# Fitting an antibody to the loops of TsaA

How can an antibody grip a surface where glycine-rich loops offer mostly backbone, and oily side chains lie among charged ones? This site on the bacterial tRNA methyltransferase TsaA poses that problem. Every structure here, and every gain, loss or tie, is computed rather than measured.

Target: MDTELKIIGFIKSDFKERKETPKQGNEGGIEAVIQIKEEFSDAMGGLKPGMEIVLLTWLHKADRNCLKVHPRGNTSNPKRGVFSTRSPDRPNPIGIHPVTVSSINGLEIKVHPLEAIDGTPLLDIKNS

Starting antibody Fv: VH: DVQLQESGPSLVKPSQTLSLTCSVTGDSISSDERSWIRKFPGNRLEYMGYVYYARDIFYNPSLKSRISITRDTSKNQYYLDLNSVTTEDTATYYCANQVNDYWGQGTLVTVSA VL: DIVLTQSPATLSVTPGNSVSLSCRASQSVVDYLHWYQQKSHESPRLLIKYADELNSGIPSRFSGSGSGTDFTLSINSVETEDFGMYFCQQVFKYPLTFGGGTKLEIK

Backbone model:
Amino acid sequence: MDTELKIIGFIKSDFKERKETPKQGNEGGIEAVIQIKEEFSDAMGGLKPGMEIVLLTWLHKADRNCLKVHPRGNTSNPKRGVFSTRSPDRPNPIGIHPVTVSSINGLEIKVHPLEAIDGTPLLDIKNS
Amino acid sequence: DVQLQESGPSLVKPSQTLSLTCSVTGDSISSDERSWIRKFPGNRLEYMGYVYYARDIFYNPSLKSRISITRDTSKNQYYLDLNSVTTEDTATYYCANQVNDYWGQGTLVTVSA
Amino acid sequence: DIVLTQSPATLSVTPGNSVSLSCRASQSVVDYLHWYQQKSHESPRLLIKYADELNSGIPSRFSGSGSGTDFTLSINSVETEDFGMYFCQQVFKYPLTFGGGTKLEIK
Repeated sequence: MDTELKIIGFIKSDFKERKETPKQGNEGGIEAVIQIKEEFSDAMGGLKPGMEIVLLTWLHKADRNCLKVHPRGNTSNPKRGVFSTRSPDRPNPIGIHPVTVSSINGLEIKVHPLEAIDGTPLLDIKNS
Repeated sequence: DVQLQESGPSLVKPSQTLSLTCSVTGDSISSDERSWIRKFPGNRLEYMGYVYYARDIFYNPSLKSRISITRDTSKNQYYLDLNSVTTEDTATYYCANQVNDYWGQGTLVTVSA
Repeated sequence: DIVLTQSPATLSVTPGNSVSLSCRASQSVVDYLHWYQQKSHESPRLLIKYADELNSGIPSRFSGSGSGTDFTLSINSVETEDFGMYFCQQVFKYPLTFGGGTKLEIK
């Protein structure tokens, strides 16, 4: 039984920490770059500018031992089980990001909108 | 319905700046990367660079110190400036979109004393 | 820069016969390769995009194949309007680059 995930790439962005808020007034949405590892370059075939795709990321800064959270981080509310929430703090912190491909330059794919921490591992890319 | 049309001088003297305009109709210039490509005598094609919205610009390193590509969204036009030209810059200049499925008709620019 | 080498430089063919044109890249471009036709005094015309996708309005006698470093443009039953220059272009990595061209001429 092989359940090992392969990291296929990484997110490059201006966001260095969780909870950063994008600035108002920057039109065109938040862009980020996906850096694909060279060993997976053949899997890029078929990706084109303008395509709508879904990124699956590993939210690597999450607390994987967390099973309950305060909703929206509000400590005045009772904790709930993480599976009833959208918290990244959960046993398998997989992020799901619908994006559009802006451009491709070698192993770098620009996408928007994507607000993910710089260095976030990329697990997979699926068509929409 | 997308059309691109180059305009500018057909003759430029060495050491001057070559300035060309691409007028785009049937599409907004902001919807795509806007490129310049040139074809030398002898059928060699060279990708010069592109401009896109905001700070997304690329210049071929072979031209980096001499090239500027800019745009004016209110006129739906984008521009090529190539400084300090020599006779080796004699070519047909084309404007084109990303992936180059739309090309202008091309304009021959001769650099001669 | 990724160098594209086209061969042969000139290809002479009798109309009605089929031909294949080669484009070889100095490193993998995956499937990010386009083929153009350019006749005298005309702009390049996109024939094949992304290695094997026929562009809208292009006759089905044109087809593309290959991936990675080796690509082929095939023309089944060449017609007299097909004579001219053919260029490949990689659209994988900037600066985008073109091959040196293959001249298709009547035998």

H: and L: mark the antibody's heavy and light chains, and unprefixed residues in contacts belong to the target. Numbering runs sequentially along each chain.

## Step 1

None of the three residues replaced in H:R34W, H:Y53T and H:A54R steadily touches the target. Can changing them matter?

Result: The variant is predicted to bind more tightly and becomes the running best. The new residues make no steady contact either, so contacts leave the gain unexplained.

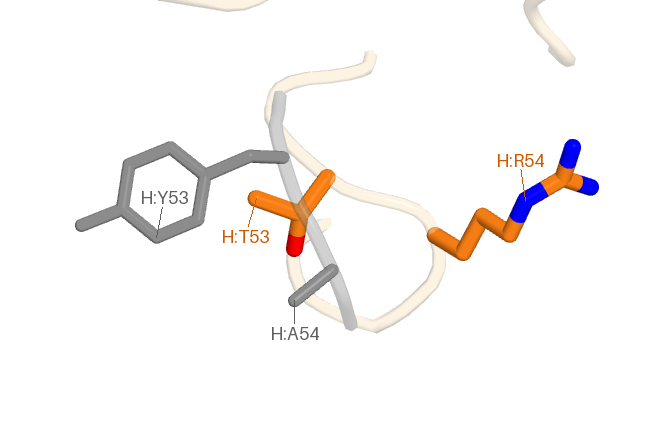
H:Y53T and H:A54R, old binder overlaid on the new pose, with old side chains gray, new ones orange and no target residue (blue in other close-ups) near enough to draw. Dashes in these pictures mark polar contacts in a single prediction; the text goes by what most predictions agree on, which may be fewer bonds.

## Step 2

L:V30, in CDR-L1, rests against D42. What does the extra carbon of L:V30I do?

Result: It outperforms valine in silico and is kept. Isoleucine packs against S41 and M44, probably gaining a hydrophobic partner in the methionine.

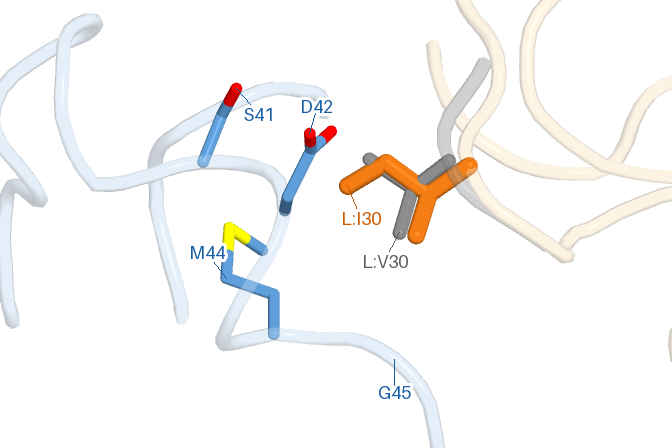
L:V30I beside S41, D42 and M44.

## Step 3

L:I30N puts an amide against S41 and M44, while H:D32S and L:N55Q alter residues without steady contacts. Does a polar group suit this spot?

Result: The combination is a poorer predicted binder. Asparagine hydrogen-bonds to the S41 backbone but leaves M44, plausibly a bad trade, though the other substitutions may contribute.

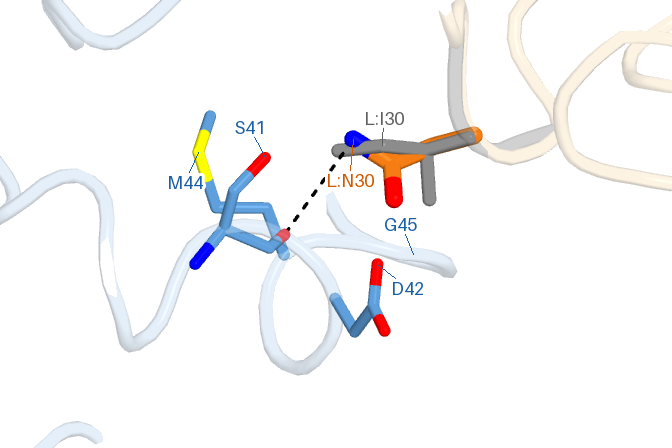
L:I30N beside S41 and M44.

## Step 4

In CDR-L3, L:F92 and L:K93 lie against G106, and L:Y94 against N105. How do the larger residues of L:F92Y, L:K93R and L:Y94W fare?

Result: They are far inferior by the score. The backbone hydrogen bonds to G106 and N105 survive, and only position 94's packing disappears, which hardly explains so large a drop.

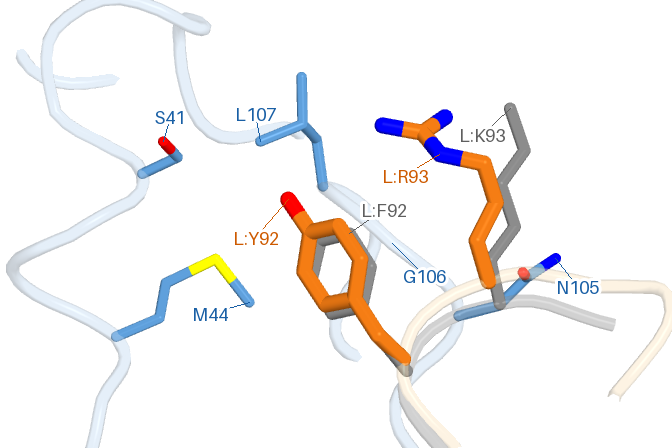
L:F92Y and L:K93R near N105 and G106.

## Step 5

H:D56 forms a salt bridge with K110, L:Y50 leans on K48, and L:F92 meets G106. What follows from H:D56V, L:Y50N and L:F92L?

Result: Predicted binding is much weaker, and no reliable pose emerges. Losing a charge pair and two rings could each matter.

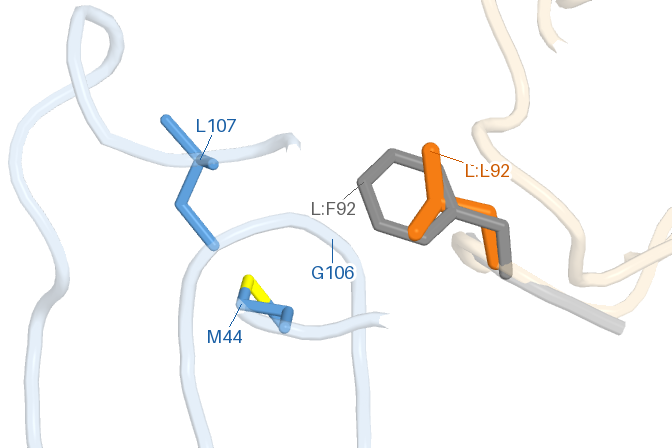
L:F92L overlaid on the earlier pose, near M44 and G106.

## Step 6

L:D31 touches G45 and hydrogen-bonds to the G46 backbone, while L:Y50 and L:E53 hold K48 by packing and a salt bridge. Can L:D31G, L:Y50M and L:E53D serve instead?

Result: This design underperforms badly in silico. Glycine makes no steady contact, and the other two only graze K48. The shorter acid probably cannot reach, and methionine lacks a flat face for the lysine.

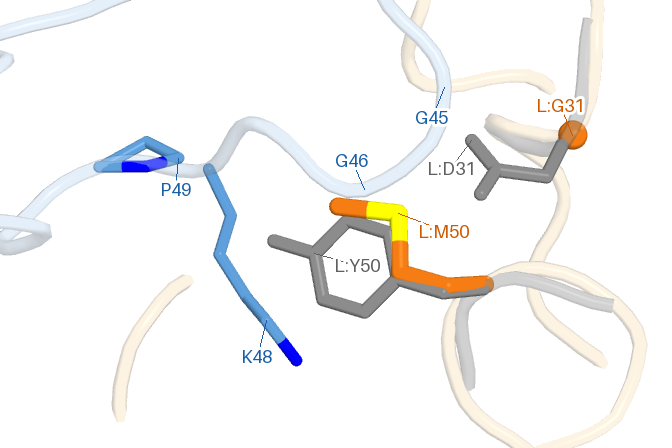
L:Y50M and L:D31G beside G45, G46 and K48.

## Step 7

L:Y94 packs against N105 and bonds to it through the backbone. What does L:Y94W do alone?

Result: It is predicted to bind more weakly. Both contacts persist, but L:Y32 loses its packing against L47, so the larger ring may shift the fit. The milder loss suggests that step 4's other substitutions also cost something.

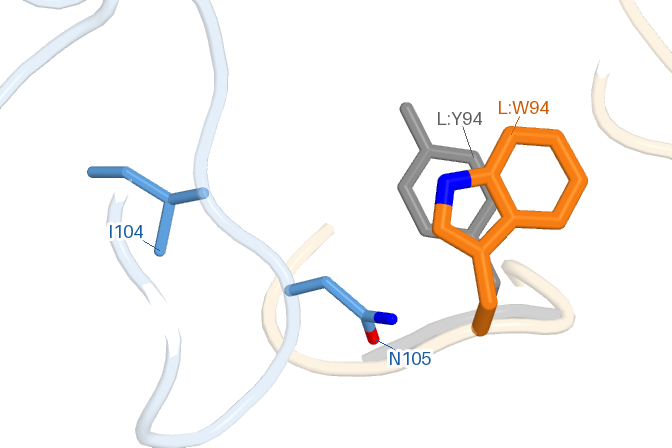
L:Y94W beside I104 and N105.

## Step 8

L:I30V restores valine beside S41 and M44, L:Y50R replaces the ring on K48, and L:K93Q removes a charge by G106. How does the trio compare?

Result: It is a much poorer predicted binder, with no dependable pose. The reversal undoes step 2, and arginine may repel K48.

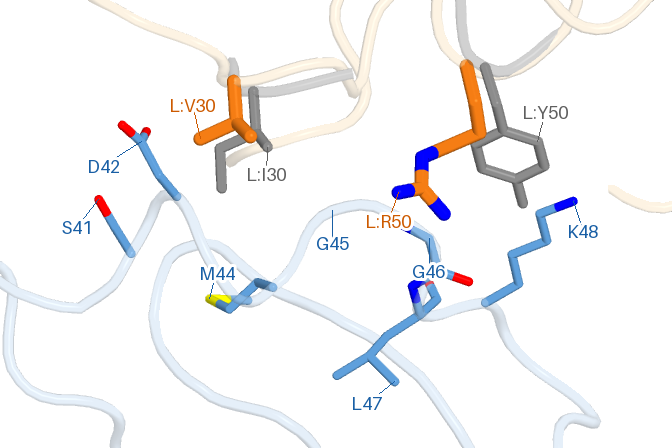
L:I30V and L:Y50R overlaid on the earlier pose, near S41, M44 and K48.

## Step 9

H:Y52 grazes E31, H:D56 pairs with K110 near the like-charged E31, and L:I30 contacts S41 and M44. What comes of the conservative H:Y52F, H:D56E and L:I30L?

Result: The set is inferior by the score. Phenylalanine reaches S102, glutamate keeps the salt bridge and packs against K110, and leucine retains both partners. These contacts do not account for the decline.

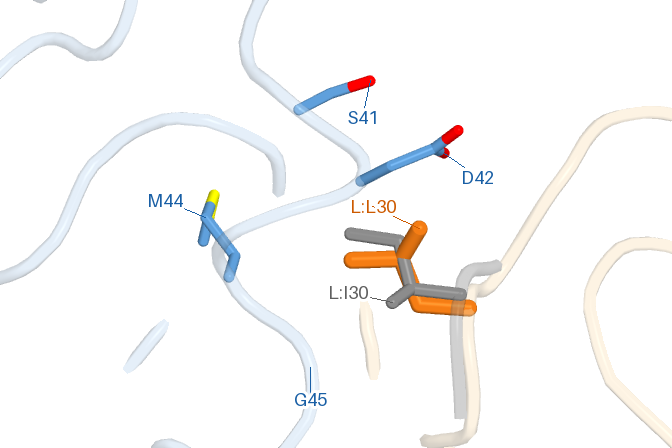
L:I30L beside S41 and M44.

## Step 10

H:V99 rests on P49, L:S28 brushes D42, and L:D31 holds G45 and G46. What is the net effect of H:V99A, L:S28R and L:D31S?

Result: Predicted binding is about level, so the running best stays. Arginine gains a salt bridge with D42 and a hydrogen bond to S41. Alanine and serine lose their contacts, and L:Y32 stops packing against L47. Gains and losses may cancel.

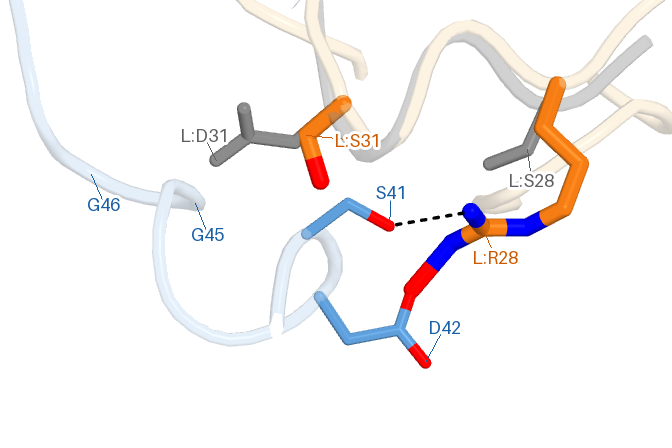
L:S28R and L:D31S near S41, D42, G45 and G46.

## Step 11

H:D56H and L:D31N replace the acids that meet K110 and the G45–G46 loop, while L:S28T alters a faint contact with D42. Are those charges dispensable?

Result: The variant underperforms in silico. Histidine hydrogen-bonds to E31 but forfeits the salt bridge, asparagine only skims the glycines, and threonine makes no steady contact. Losing either acid's interactions could be responsible.

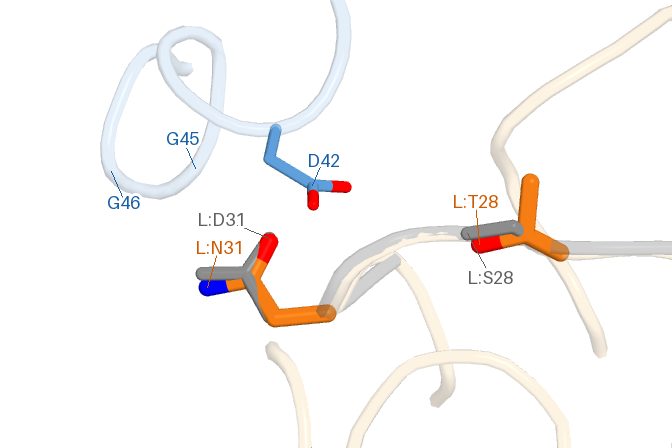
L:D31N and L:S28T near D42, G45 and G46.

## Step 12

L:Y32 hydrogen-bonds to the backbone of M44 and L47 and packs against L47 and I104. Can the compact side chain of L:Y32V do the job?

Result: This lone substitution is predicted to bind far more weakly, and its pose is uncertain. Valine has neither the reach nor the hydroxyl that tyrosine presumably uses to anchor the loop.

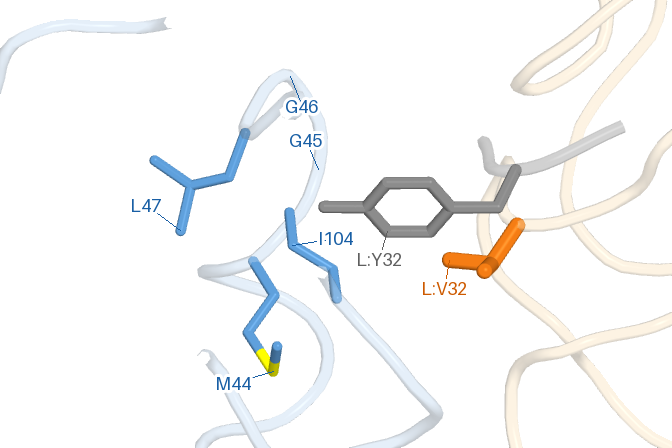
L:Y32V among M44, L47 and I104.

## Step 13

H:Y52F, L:Y50T and L:F92L alter the rings beside E31, K48 and G106, respectively. Does trimming them help?

Result: The design is far inferior by the score and cannot be placed reliably. As in step 5, light-chain rings 50 and 92 vanish together, a plausible shared cause.

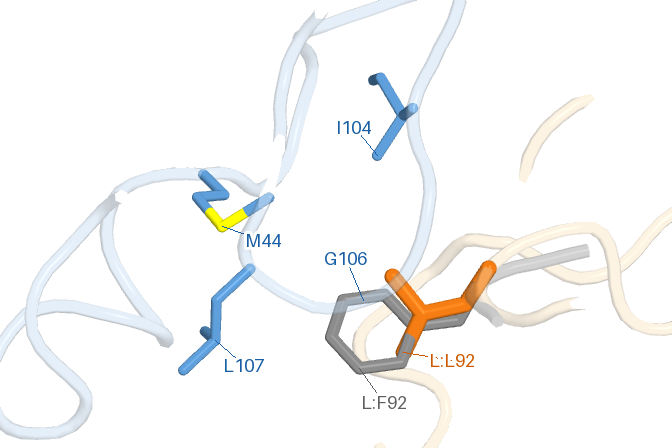
L:F92L near M44, I104 and G106.

## Step 14

L:Y32F removes the hydroxyl near the M44 and L47 backbone, L:F92Y adds one by G106, and L:Y94Q replaces the ring on N105. How does this rearrangement fare?

Result: It underperforms heavily in silico, without a trustworthy pose. Phenylalanine cannot make tyrosine's side-chain hydrogen bonds, a likely cost that is not isolated here.

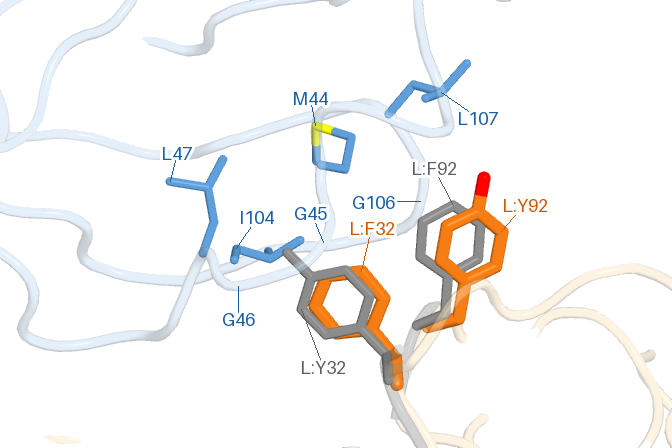
L:Y32F and L:F92Y near M44, L47 and G106.

## Step 15

L:D31E lengthens the acid at G45 and G46, while L:Y50L and L:F92G remove the rings on K48 and G106. Can the interface adapt?

Result: The variant is a far poorer predicted binder, and its placement is unresolved. Lost aromatic surface is again a suspect, and glycine may also loosen CDR-L3.

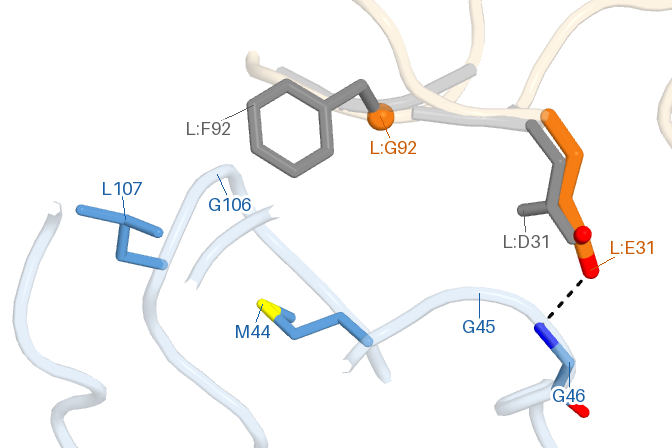
L:F92G and L:D31E near G45, G46 and G106.

## Step 16

H:D32 has no steady partner, H:E33 brushes S103, and H:Y52 grazes E31. What do H:D32T, H:E33Q and H:Y52W bring?

Result: Together they are superior by the score and form the new running best. Tryptophan packs against S102, glutamine skims S102 and S103, and threonine stays unengaged. A broad ring and less negative charge near E31 may both help, though phenylalanine also reached S102 in step 9's losing set.

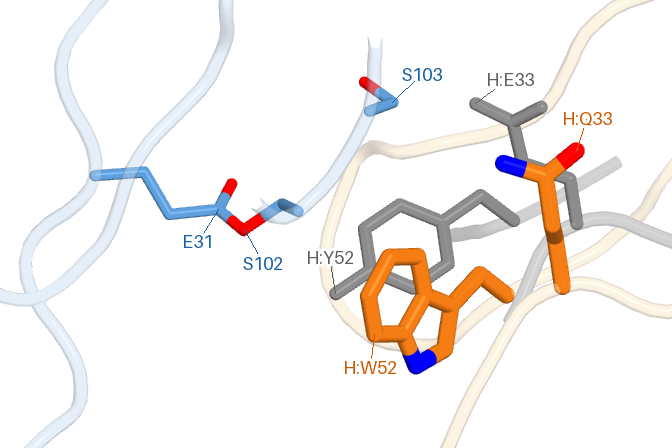
H:Y52W and H:E33Q near E31, S102 and S103.

## Step 17

L:K93 lies against G106. What happens when L:K93G removes its side chain?

Result: The design is predicted to bind more weakly and is set aside. Glycine only brushes N105 and G106, suggesting that lysine supplies useful packing or steadies the loop.

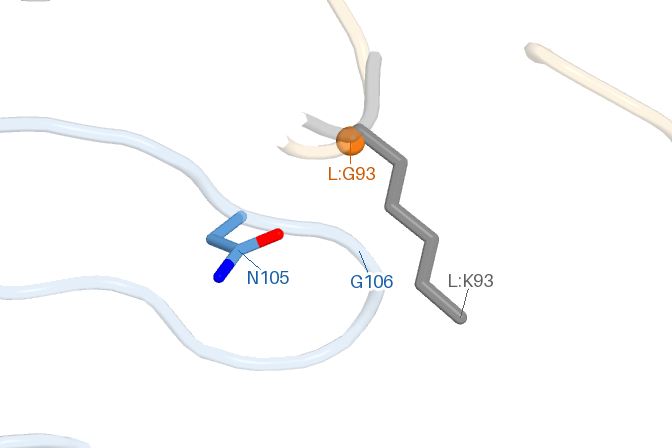
L:K93G beside N105 and G106.

## What the predictions favor

The overall best comes from step 16 and carries H:D32T, H:E33Q, H:R34W, H:Y52W, H:Y53T, H:A54R and L:V30I. It far outperforms the start in silico, with moderate confidence in its modelled interface.

Final antibody: VH: DVQLQESGPSLVKPSQTLSLTCSVTGDSISSTQWSWIRKFPGNRLEYMGYVWTRRDIFYNPSLKSRISITRDTSKNQYYLDLNSVTTEDTATYYCANQVNDYWGQGTLVTVSA VL: DIVLTQSPATLSVTPGNSVSLSCRASQSVIDYLHWYQQKSHESPRLLIKYADELNSGIPSRFSGSGSGTDFTLSINSVETEDFGMYFCQQVFKYPLTFGGGTKLEIK

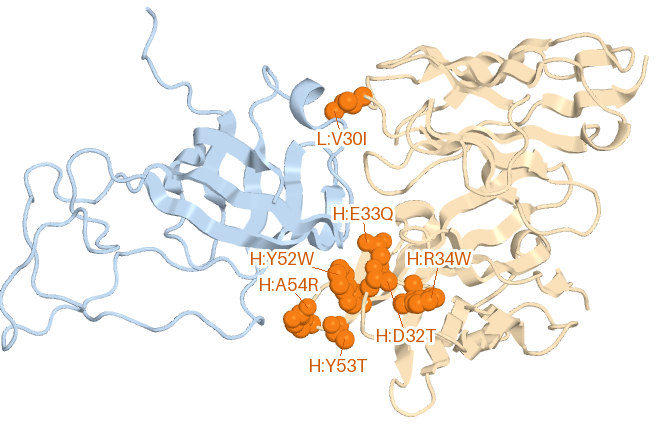
The final complex, with target pale blue, binder pale orange and side chains changed from the start as orange spheres.

The predictions favor a light chain that grips the target's loops. Single substitutions support tyrosine at L:32 for the M44 and L47 backbone, isoleucine at L:30 against M44, lysine over glycine at L:93, and tyrosine over tryptophan at L:94.

Grouped substitutions suggest, less firmly, keeping the rings of L:Y50 on K48 and L:F92 on G106, the acids L:E53 and H:D56 opposite the target's lysines, and L:D31 at the glycine loop. They also favor tryptophan at H:52 against S102.

The changes to avoid, by these predictions, are shrinking the light chain's contact rings, enlarging its CDR-L3 residues, and giving up packing or a salt bridge for a lone hydrogen bond.